A tyrosine on one of the target's helices sits at the centre of this site, with several side chains of the starting nanobody gathered around its ring. The target is a DUF616 domain-containing protein from the TACK group, possibly a single domain of it. All structures and binding effects here are computed, and none has been checked by experiment.

Target sequence: MIRFYTLPPSDVDWPYILINANNPALGYIRKHRKAIKSVIVDSGIEIFRNPQVKDYPKGHIYRIVKLHNYLRRILPNTEIYTTIPDYPDDYHPGNLWLSLETTNIERTVQNVVKYTEKFDYVNWLIPVQRWNRSPRSIRRCVKLYREYDILSEFNYFAIGNCVEPDAKIIYETVKIARELLPDKKLRALRLVKGFIDSFDSTAWTRPVNSKLGNWSCKNSEERKRFFKAWISRLDEILSQKTLLEAVQSE

Starting nanobody: QVQLQESGGGLVQAGGSLRLSCAASERLSDLKIMGWFRQGPGKEREFAAAILLIFDLTYYADSVKGRFTISRDNDKNTVYLQMNSLKPDDTAVYYCAASKTYRFRRYRPLEKYDYWGQGTQVTVSS

Predicted complex (target, then binder):
Amino acid sequence: MIRFYTLPPSDVDWPYILINANNPALGYIRKHRKAIKSVIVDSGIEIFRNPQVKDYPKGHIYRIVKLHNYLRRILPNTEIYTTIPDYPDDYHPGNLWLSLETTNIERTVQNVVKYTEKFDYVNWLIPVQRWNRSPRSIRRCVKLYREYDILSEFNYFAIGNCVEPDAKIIYETVKIARELLPDKKLRALRLVKGFIDSFDSTAWTRPVNSKLGNWSCKNSEERKRFFKAWISRLDEILSQKTLLEAVQSE
Amino acid sequence: QVQLQESGGGLVQAGGSLRLSCAASERLSDLKIMGWFRQGPGKEREFAAAILLIFDLTYYADSVKGRFTISRDNDKNTVYLQMNSLKPDDTAVYYCAASKTYRFRRYRPLEKYDYWGQGTQVTVSS
């Protein structure tokens, strides 16, 4: 079964929640905690959309670890995975290069080695990054993970590329990742049927979707109805009924 | 075969400082990890510090953390151990070690290091 993780869907119960470390939506989590089966804490990588941002703020890792520990306390029966802070391949040249030998891939792997060793009690989600939108470049990332023993220690990996517009590049990236990591759980930013175990999307929050109509989400009941319609479409695409059943079990 | 040569040992008063050097016969980029171990009188050889060379990621034994700093110079193929606030208990032979492989969280055991220097004596007088 493929899991769909979403940012908190307003006043709707949902079992698979994505939390942004920079805006964790703790009010939703506390209100809906009985329905939540699994949480992914994302790293807050969107800060790199600003080209003047060269690194995470000082102390960012400690805020993430503190959030992870808080979530474990209020969600004792919930699976919680927290993403290692990683570096994207696509916002601007400064993220691609530190030197001729050190790119966003090496920066990501450095954080993975450092933080998985330092905070060994955290259930880490390991990011896989590529360089310069090249799908084949993830071979470098995975090679480093093999060389530093990350593949033997961890089983859940997240494919990075949060702003990639080209579906062919995403598909090839995910396909290569599955070939390199055949026995690992893979999370992707997009649904790539047959290659992944989970994905996330914010597409259901956008006001324009010609097949579902232009939902002017004026209140929580309209957002709930729109979300349920979106989930029904995903179940249809996946040839499964599990996502809609999770919503209806309320 | 990687050759390692330590230097910079000697006699120093308590509270003093020394800097040890370990020169490698190969480029540091060909190594995954380098470290320092020490063996005090009548004691077994123990981990002091290590560096993952590609990442500049450093590790320290609790007994030296905050007082010792490991660093490197790629142009000289050399790793350093800056030892500050030295205590008589720091008296030991200090060995440089290296490996072309790394195992997750396995930087403390002696057997994870393939190449060793001959050692340099550090003596801290009270």
């Amino acid at each position: 079964m493929i899991r769909f993780y979403t940012l908190p869907p307003s006043d709707v119960d949902w079992p698979y929640i994505l939390i942004n470390a920079n805006n964790p939506a703790l009010g939703y989590i506390r209100k809906h905690r009985k329905a939540i089966k699994s949480v992914i804490v994302d790293s807050g990588i969107e800060i790199f959309r600003n080209p003047q941002v060269k690194d995470y703020p000082k102390g960012h890792i400690y805020r993430i670890v503190k959030l992870h520990n808080y979530l474990r306390r209020i969600l004792p029966n919930t699976e919680i995975y927290t993403t290692i802070p990683d570096y994207p391949d696509d916002y601007h040249p400064g993220n691609l290069w530190l030197s001729l030998e050190t790119t966003n891939i090496e920066r990501t792997v450095q954080n993975v080695v450092k933080y998985t060793e330092k905070f060994d009690y955290v259930n880490w989600l390991i990011p896989v990054q590529r360089w310069n939108r090249s799908p084949r470049s993830i071979r470098r990332c995975v090679k480093l993970y093999r060389e530093y023993d990350i593949l033997s220690e961890f089983n859940y990996f997240a494919i990075g590329n949060c702003v990639e517009p080209d579906a062919k590049i995403i598909y090839e990236t995910v396909k290569i990742a599955r070939e390199l990591l055949p026995d690992k759980k893979l999370r992707a930013l997009r649904l790539v049927k047959g290659f992944i175990d989970s994905f996330d999307s914010t597409a259901w929050t956008r006001p324009v979707n010609s097949k579902l109509g232009n939902w002017s989400c004026k209140n929580s009941e309209e957002r709930k109805r729109f979300f349920k319609a979106w989930i029904s479409r995903l179940d249809e695409i996946l040839s499964q009924k599990t996502l809609l059943e999770a919503v209806q079990s309320e | 075969q990687v050759q390692l040569q330590e230097s910079g040992g000697g006699l120093v008063q308590a509270g003093g400082s020394l800097r040890l050097s370990c020169a490698a016969s190969e480029r540091l980029s060909d190594l995954k990890i380098m470290g320092w171990f020490r063996q005090g009188p009548g004691k077994e050889r123990e981990f002091a510090a290590a560096i993952l060379l590609i990442f500049d990621l450093t590790y320290y034994a609790d007994s030296v953390k905050g007082r010792f700093t490991i660093s490197r110079d790629n142009d000289k193929n050399t790793v350093y151990l800056q030892m500050n606030s030295l205590k008589p208990d720091d008296t030991a032979v200090y060995y440089c070690a290296a490996s072309k492989t790394y195992r997750f969280r396995r930087y403390r055991p002696l057997e994870k290091y393939d190449y060793w220097g001959q050692g340099t004596q550090v003596t801290v007088s009270s």

Numbering runs sequentially along each chain, without an antibody scheme. That tyrosine is the target's Y148. Replacements are always in the nanobody, and each trial is compared with the parent sequence, the best design up to that point.

Q: In CDR3, F104 lies against the target's T116, E117, D149, I150, E153 and F154, while R105 forms a salt bridge with D120 and a backbone hydrogen bond to E117. What do F104L and R105L do?

A: Computed binding goes down sharply, and no reliable pose emerges. Leucine may fill the broad site at 104 less well than a ring, but the two effects cannot be separated.

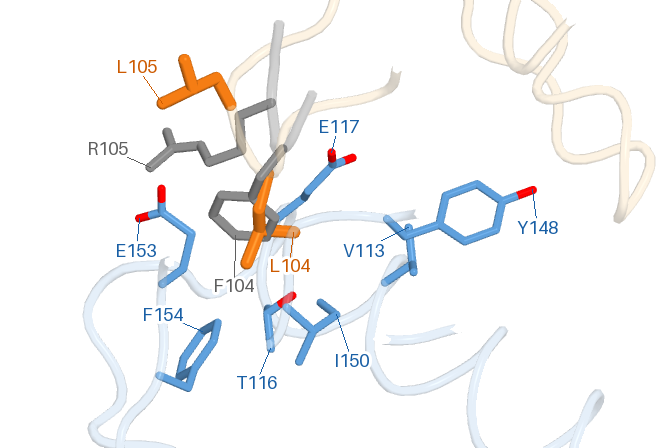
F104L and R105L near target T116, E117, I150 and F154, with old side chains gray, new ones orange and target residues blue. Only one of the repeated predictions is pictured each time, with dashes for its possible hydrogen bonds; the text counts only contacts that most of the models share.

Q: F55 in CDR2 rests on the target's V109, Q110 and Y148, and F104 reaches I150 and F154. How do F55H and F104H fare?

A: The pair ranks worse, and its placement is uncertain. Histidine keeps a ring but is smaller and more polar, which probably suits these largely nonpolar patches less.

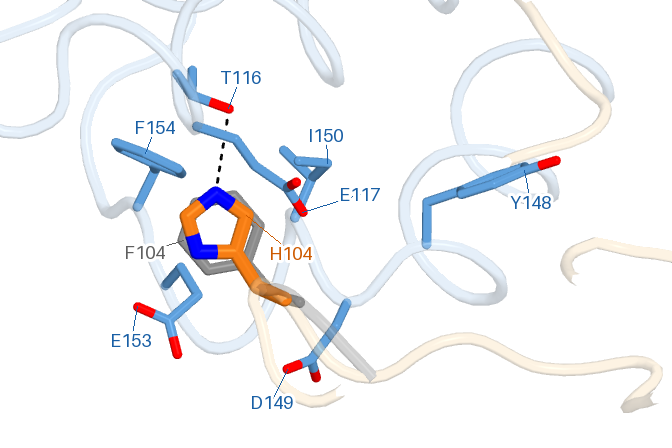
F104H beside target T116, E117, I150 and F154.

Q: Y59 and Y102 both hydrogen-bond to the target's E117, and Y102 also touches Y148. What follows from Y59R with Y102T?

A: The combination is predicted to be strongly deleterious, with no dependable pose. Arginine could in principle pair with glutamate, but the tyrosines may supply a geometry that these replacements cannot reproduce.

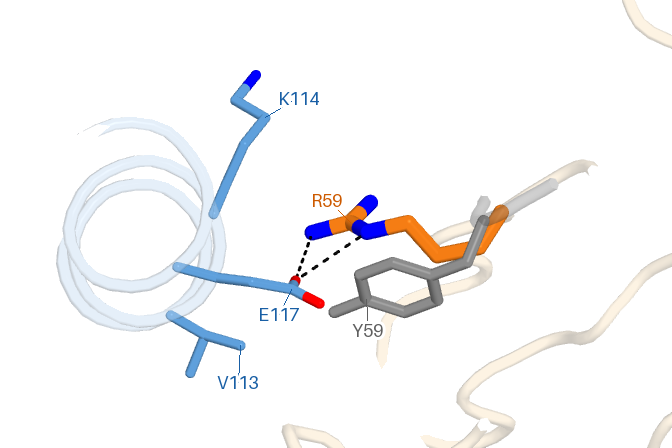
Y59R with target V113, K114 and E117.

Q: L57 leans on the target's V113 and K114, and R105 on E117 and D120. What about L57Y with R105L?

A: This variant underperforms badly in silico and cannot be placed with confidence. Tyrosine may crowd the helix, although R105L could equally be responsible.

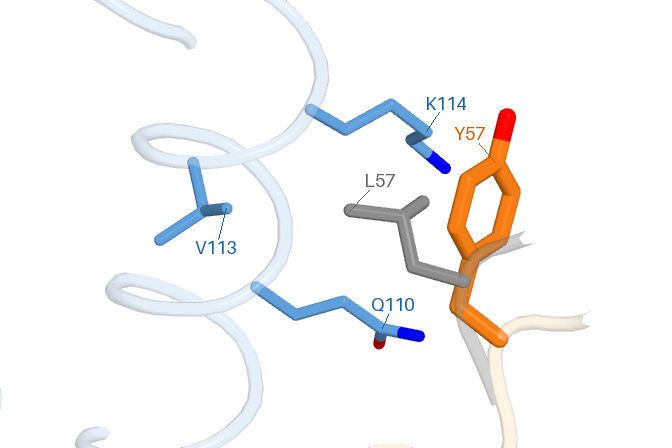
L57Y facing target Q110, V113 and K114.

Q: Y102 spans the target's E117 and Y148, while R105 pairs with D120. How does Y102H with R105L compare?

A: It ranks far worse, again without a trustworthy pose. Histidine may be too short to link E117 and Y148. Leucine at 105 is a recurring suspect, but has not been tested alone.

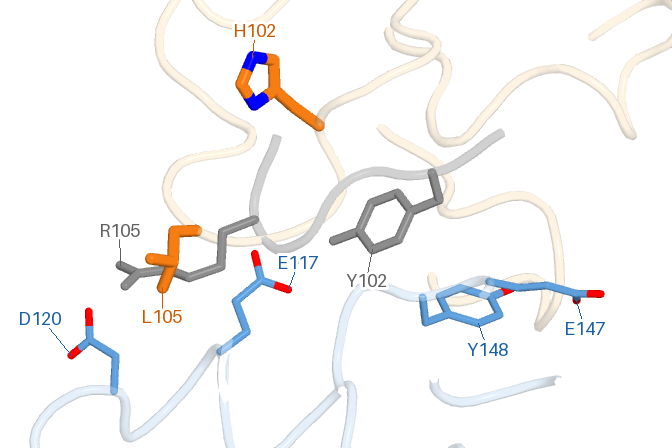
R105L and Y102H among target E117, D120 and Y148.

Q: F55 covers the target's V109, Q110 and Y148, whereas Y107 in CDR3 only grazes E117. What happens with F55N and Y107F?

A: Computed binding falls steeply, leaving the pose unresolved. Losing the large nonpolar ring at 55 seems a likelier cause than losing a peripheral hydroxyl.

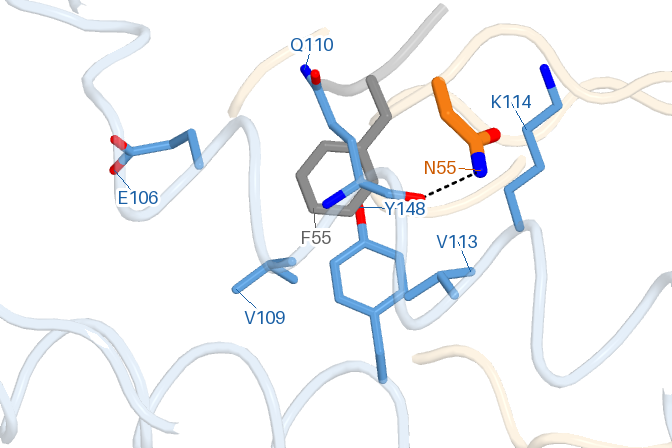
F55N near target V109, Q110 and Y148.

Q: F55 sits by the target's V109 and Y148, and F104 by I150 and F154. What is the effect of F55R and F104M?

A: The prediction is strongly deleterious, and no convincing complex forms. Flexible chains, one of them charged, are presumably poor substitutes for flat rings here.

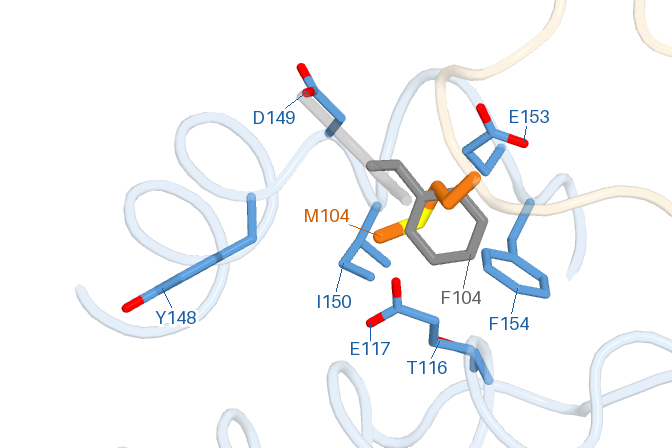
F104M with target T116, I150, E153 and F154.

Q: R103 forms a salt bridge with the target's D149, and F104 nestles between T116, E117, I150 and their neighbours. How do R103H and F104Y perform?

A: They outperform the parent sequence in silico, and both are carried forward. H103 only brushes D149. Y104 keeps the phenylalanine's contacts and adds hydrogen bonds to the T116 side chain and the backbone of T116 and E117. Anchoring the ring through its hydroxyl plausibly outweighs the lost salt bridge.

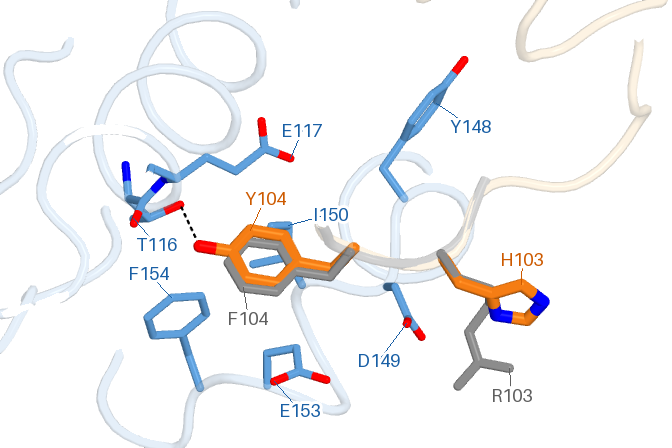
F104Y and R103H beside target T116, E117, D149 and I150.

Q: In CDR2, I54 touches the target's Y148, and L57 now meets Q110, V113 and K114. What do I54L and L57I bring?

A: Computed binding goes up, making this the new parent sequence. L54 makes only glancing contact with L144 and Y148, and I57 keeps the same partners. The contacts do not explain the gain.

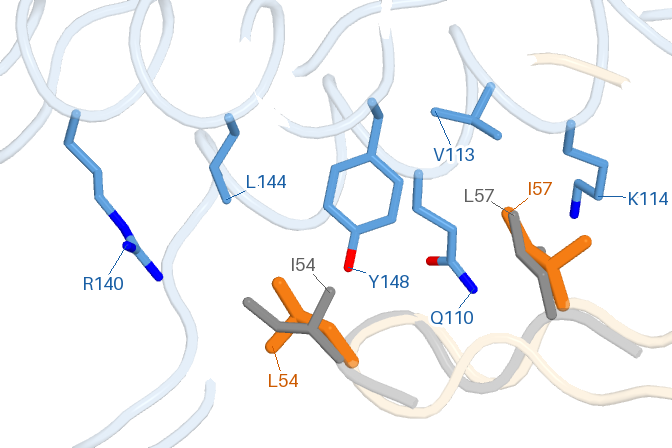
L57I and I54L near target Q110, V113, L144 and Y148.

Q: L54 skims the target's L144 and Y148, while R105 engages E117 and D120. Where do L54K and R105G lead?

A: The pair is predicted to be beneficial and joins the parent sequence. K54 settles against L144 and Y148, probably through the hydrocarbon part of its chain. G105 gives up D120 but keeps the backbone hydrogen bond to E117. The salt bridge is therefore dispensable in this setting, and the earlier R105L results may reflect leucine itself or the accompanying replacements.

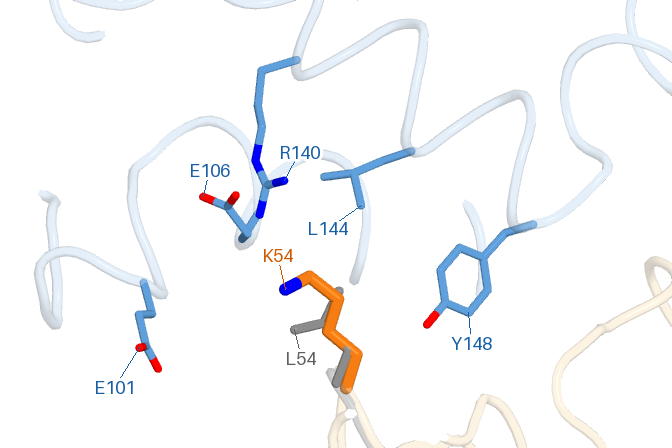
L54K alongside target L144 and Y148.

Q: H103 lightly touches the target's D149, and Y104 hydrogen-bonds to T116, E117 and D149. What comes of H103R with Y104L?

A: The variant ranks worse. R103 regains its salt bridge and Y102 adds packing on E117, but L104 loses the tyrosine's hydrogen bonds while still reaching I150 and F154. The restored charge pair apparently cannot compensate.

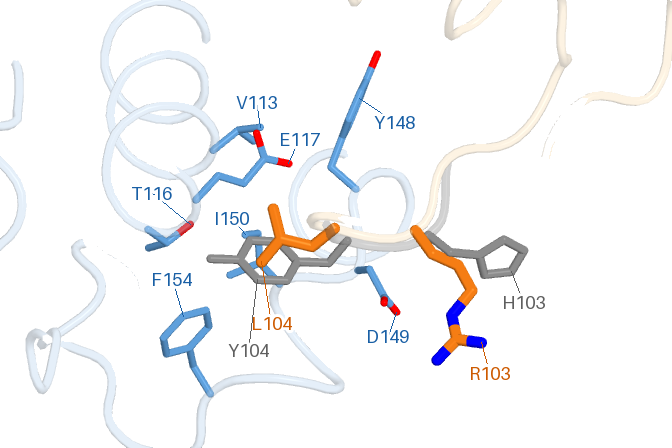
Y104L and H103R near target T116, E117, D149 and I150.

Q: K32 in CDR1 lies against the target's E147 and Y148, forming a salt bridge with E147, and Y104 is anchored at T116 and E117. How do K32L and Y104L fare?

A: They underperform in silico. L32 keeps the packing without the salt bridge. L104 holds the backbone bond to D149 but loses those to T116 and E117. Either loss of polar contacts could account for the decline.

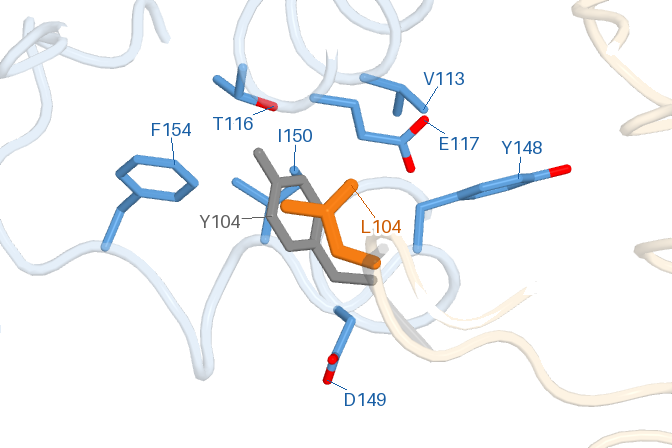
Y104L with target V113, T116, E117 and I150.

Q: F55 now contacts the target's E106, V109, Q110 and Y148, and I57 contacts Q110, V113 and K114. What do F55Y and I57L change?

A: Computed binding drops a long way. Y55 loses V109 and L57 loses Q110, although Y102 gains packing on E117. The added hydroxyl may push the ring away from V109, but these modest shifts hardly explain so large a fall.

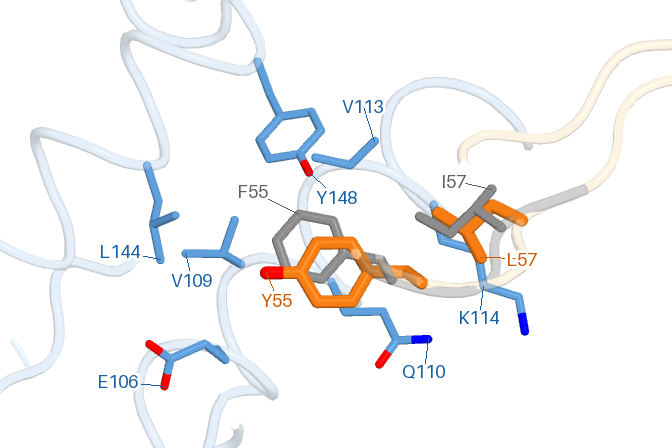
F55Y and I57L facing target V109, Q110, V113 and Y148.

Q: K54 rests on the target's L144 and Y148, and F55 stretches from E106 and V109 to Y148. What about K54G with F55V?

A: This trial ranks far worse. G54 trades its packing for a backbone hydrogen bond to Y148. V55 keeps its backbone bond to Q110 but packs only against Y148, which the nanobody's K32 no longer covers. The smaller residues probably leave too much of this surface bare.

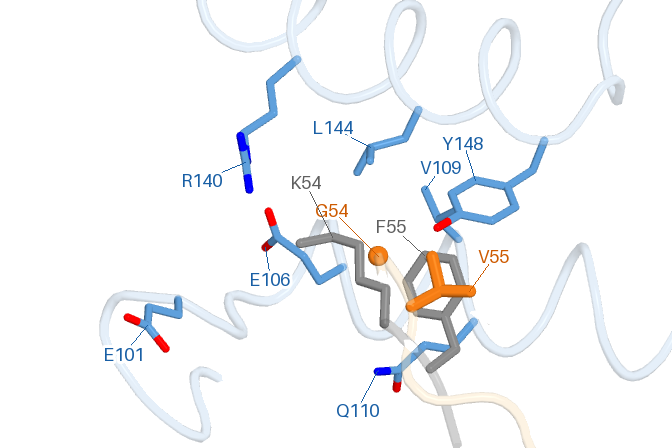
F55V and K54G near target V109, L144 and Y148.

Q: F55 lies across the target's E106, V109, Q110 and Y148, while Y104 combines bonds to T116 and E117 with packing on I150 and F154. What results from F55L and Y104N?

A: The pair is predicted to be deleterious. L55 touches V109, V113 and Y148 but no longer packs against E106 or Q110. N104 hydrogen-bonds to T116 and E117 yet packs only on E117, which Y102 also now leans on. Hydrogen bonds without the ring's bulk seem insufficient at 104, though F55L may share the cost.

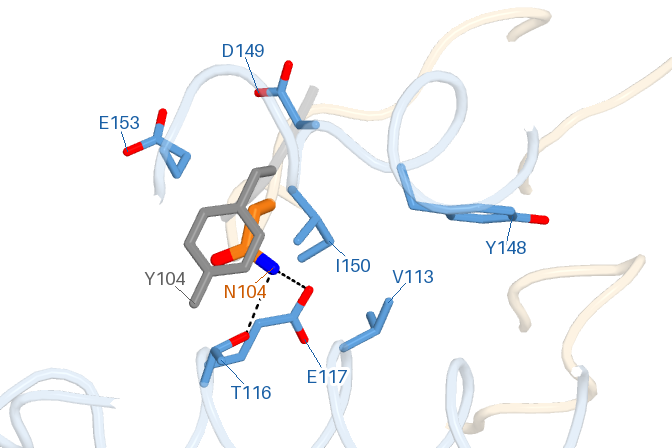
Y104N beside target T116, E117, D149 and I150.

The best design overall carries I54K, L57I, R103H, F104Y and R105G. It ranks far better than the starting nanobody, and its interface is predicted with confidence.

Final nanobody: QVQLQESGGGLVQAGGSLRLSCAASERLSDLKIMGWFRQGPGKEREFAAAILLKFDITYYADSVKGRFTISRDNDKNTVYLQMNSLKPDDTAVYYCAASKTYHYGRYRPLEKYDYWGQGTQVTVSS

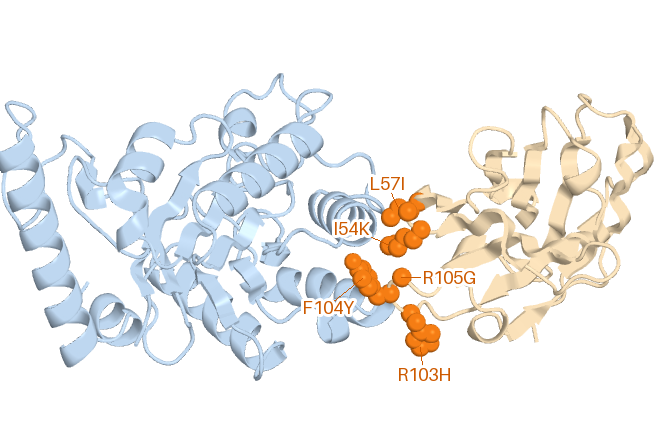
The whole final complex, with the target pale blue, the nanobody pale orange and the side chains that differ from the start as orange spheres.

For this target, the predictions favor two aromatic anchors. Position 104 suits tyrosine, whose ring reaches the target's I150 and F154 while its hydroxyl bonds at T116 and E117. Position 55 suits phenylalanine against V109, Q110 and Y148. Around these, the favored design uses K32, L52, K54 and Y102 to surround the target's Y148, with K32 also pairing with E147. Isoleucine at 57 lies along V113 and K114, while Y59, Y102 and the G105 backbone hydrogen-bond to E117.

The computed results argue against smaller or more polar residues at 55, losing the ring at 104, replacing Y102, and leucine at 105. Salt bridges from 103 and 105 appear optional. Because every trial paired two replacements, these preferences for single positions remain inferences.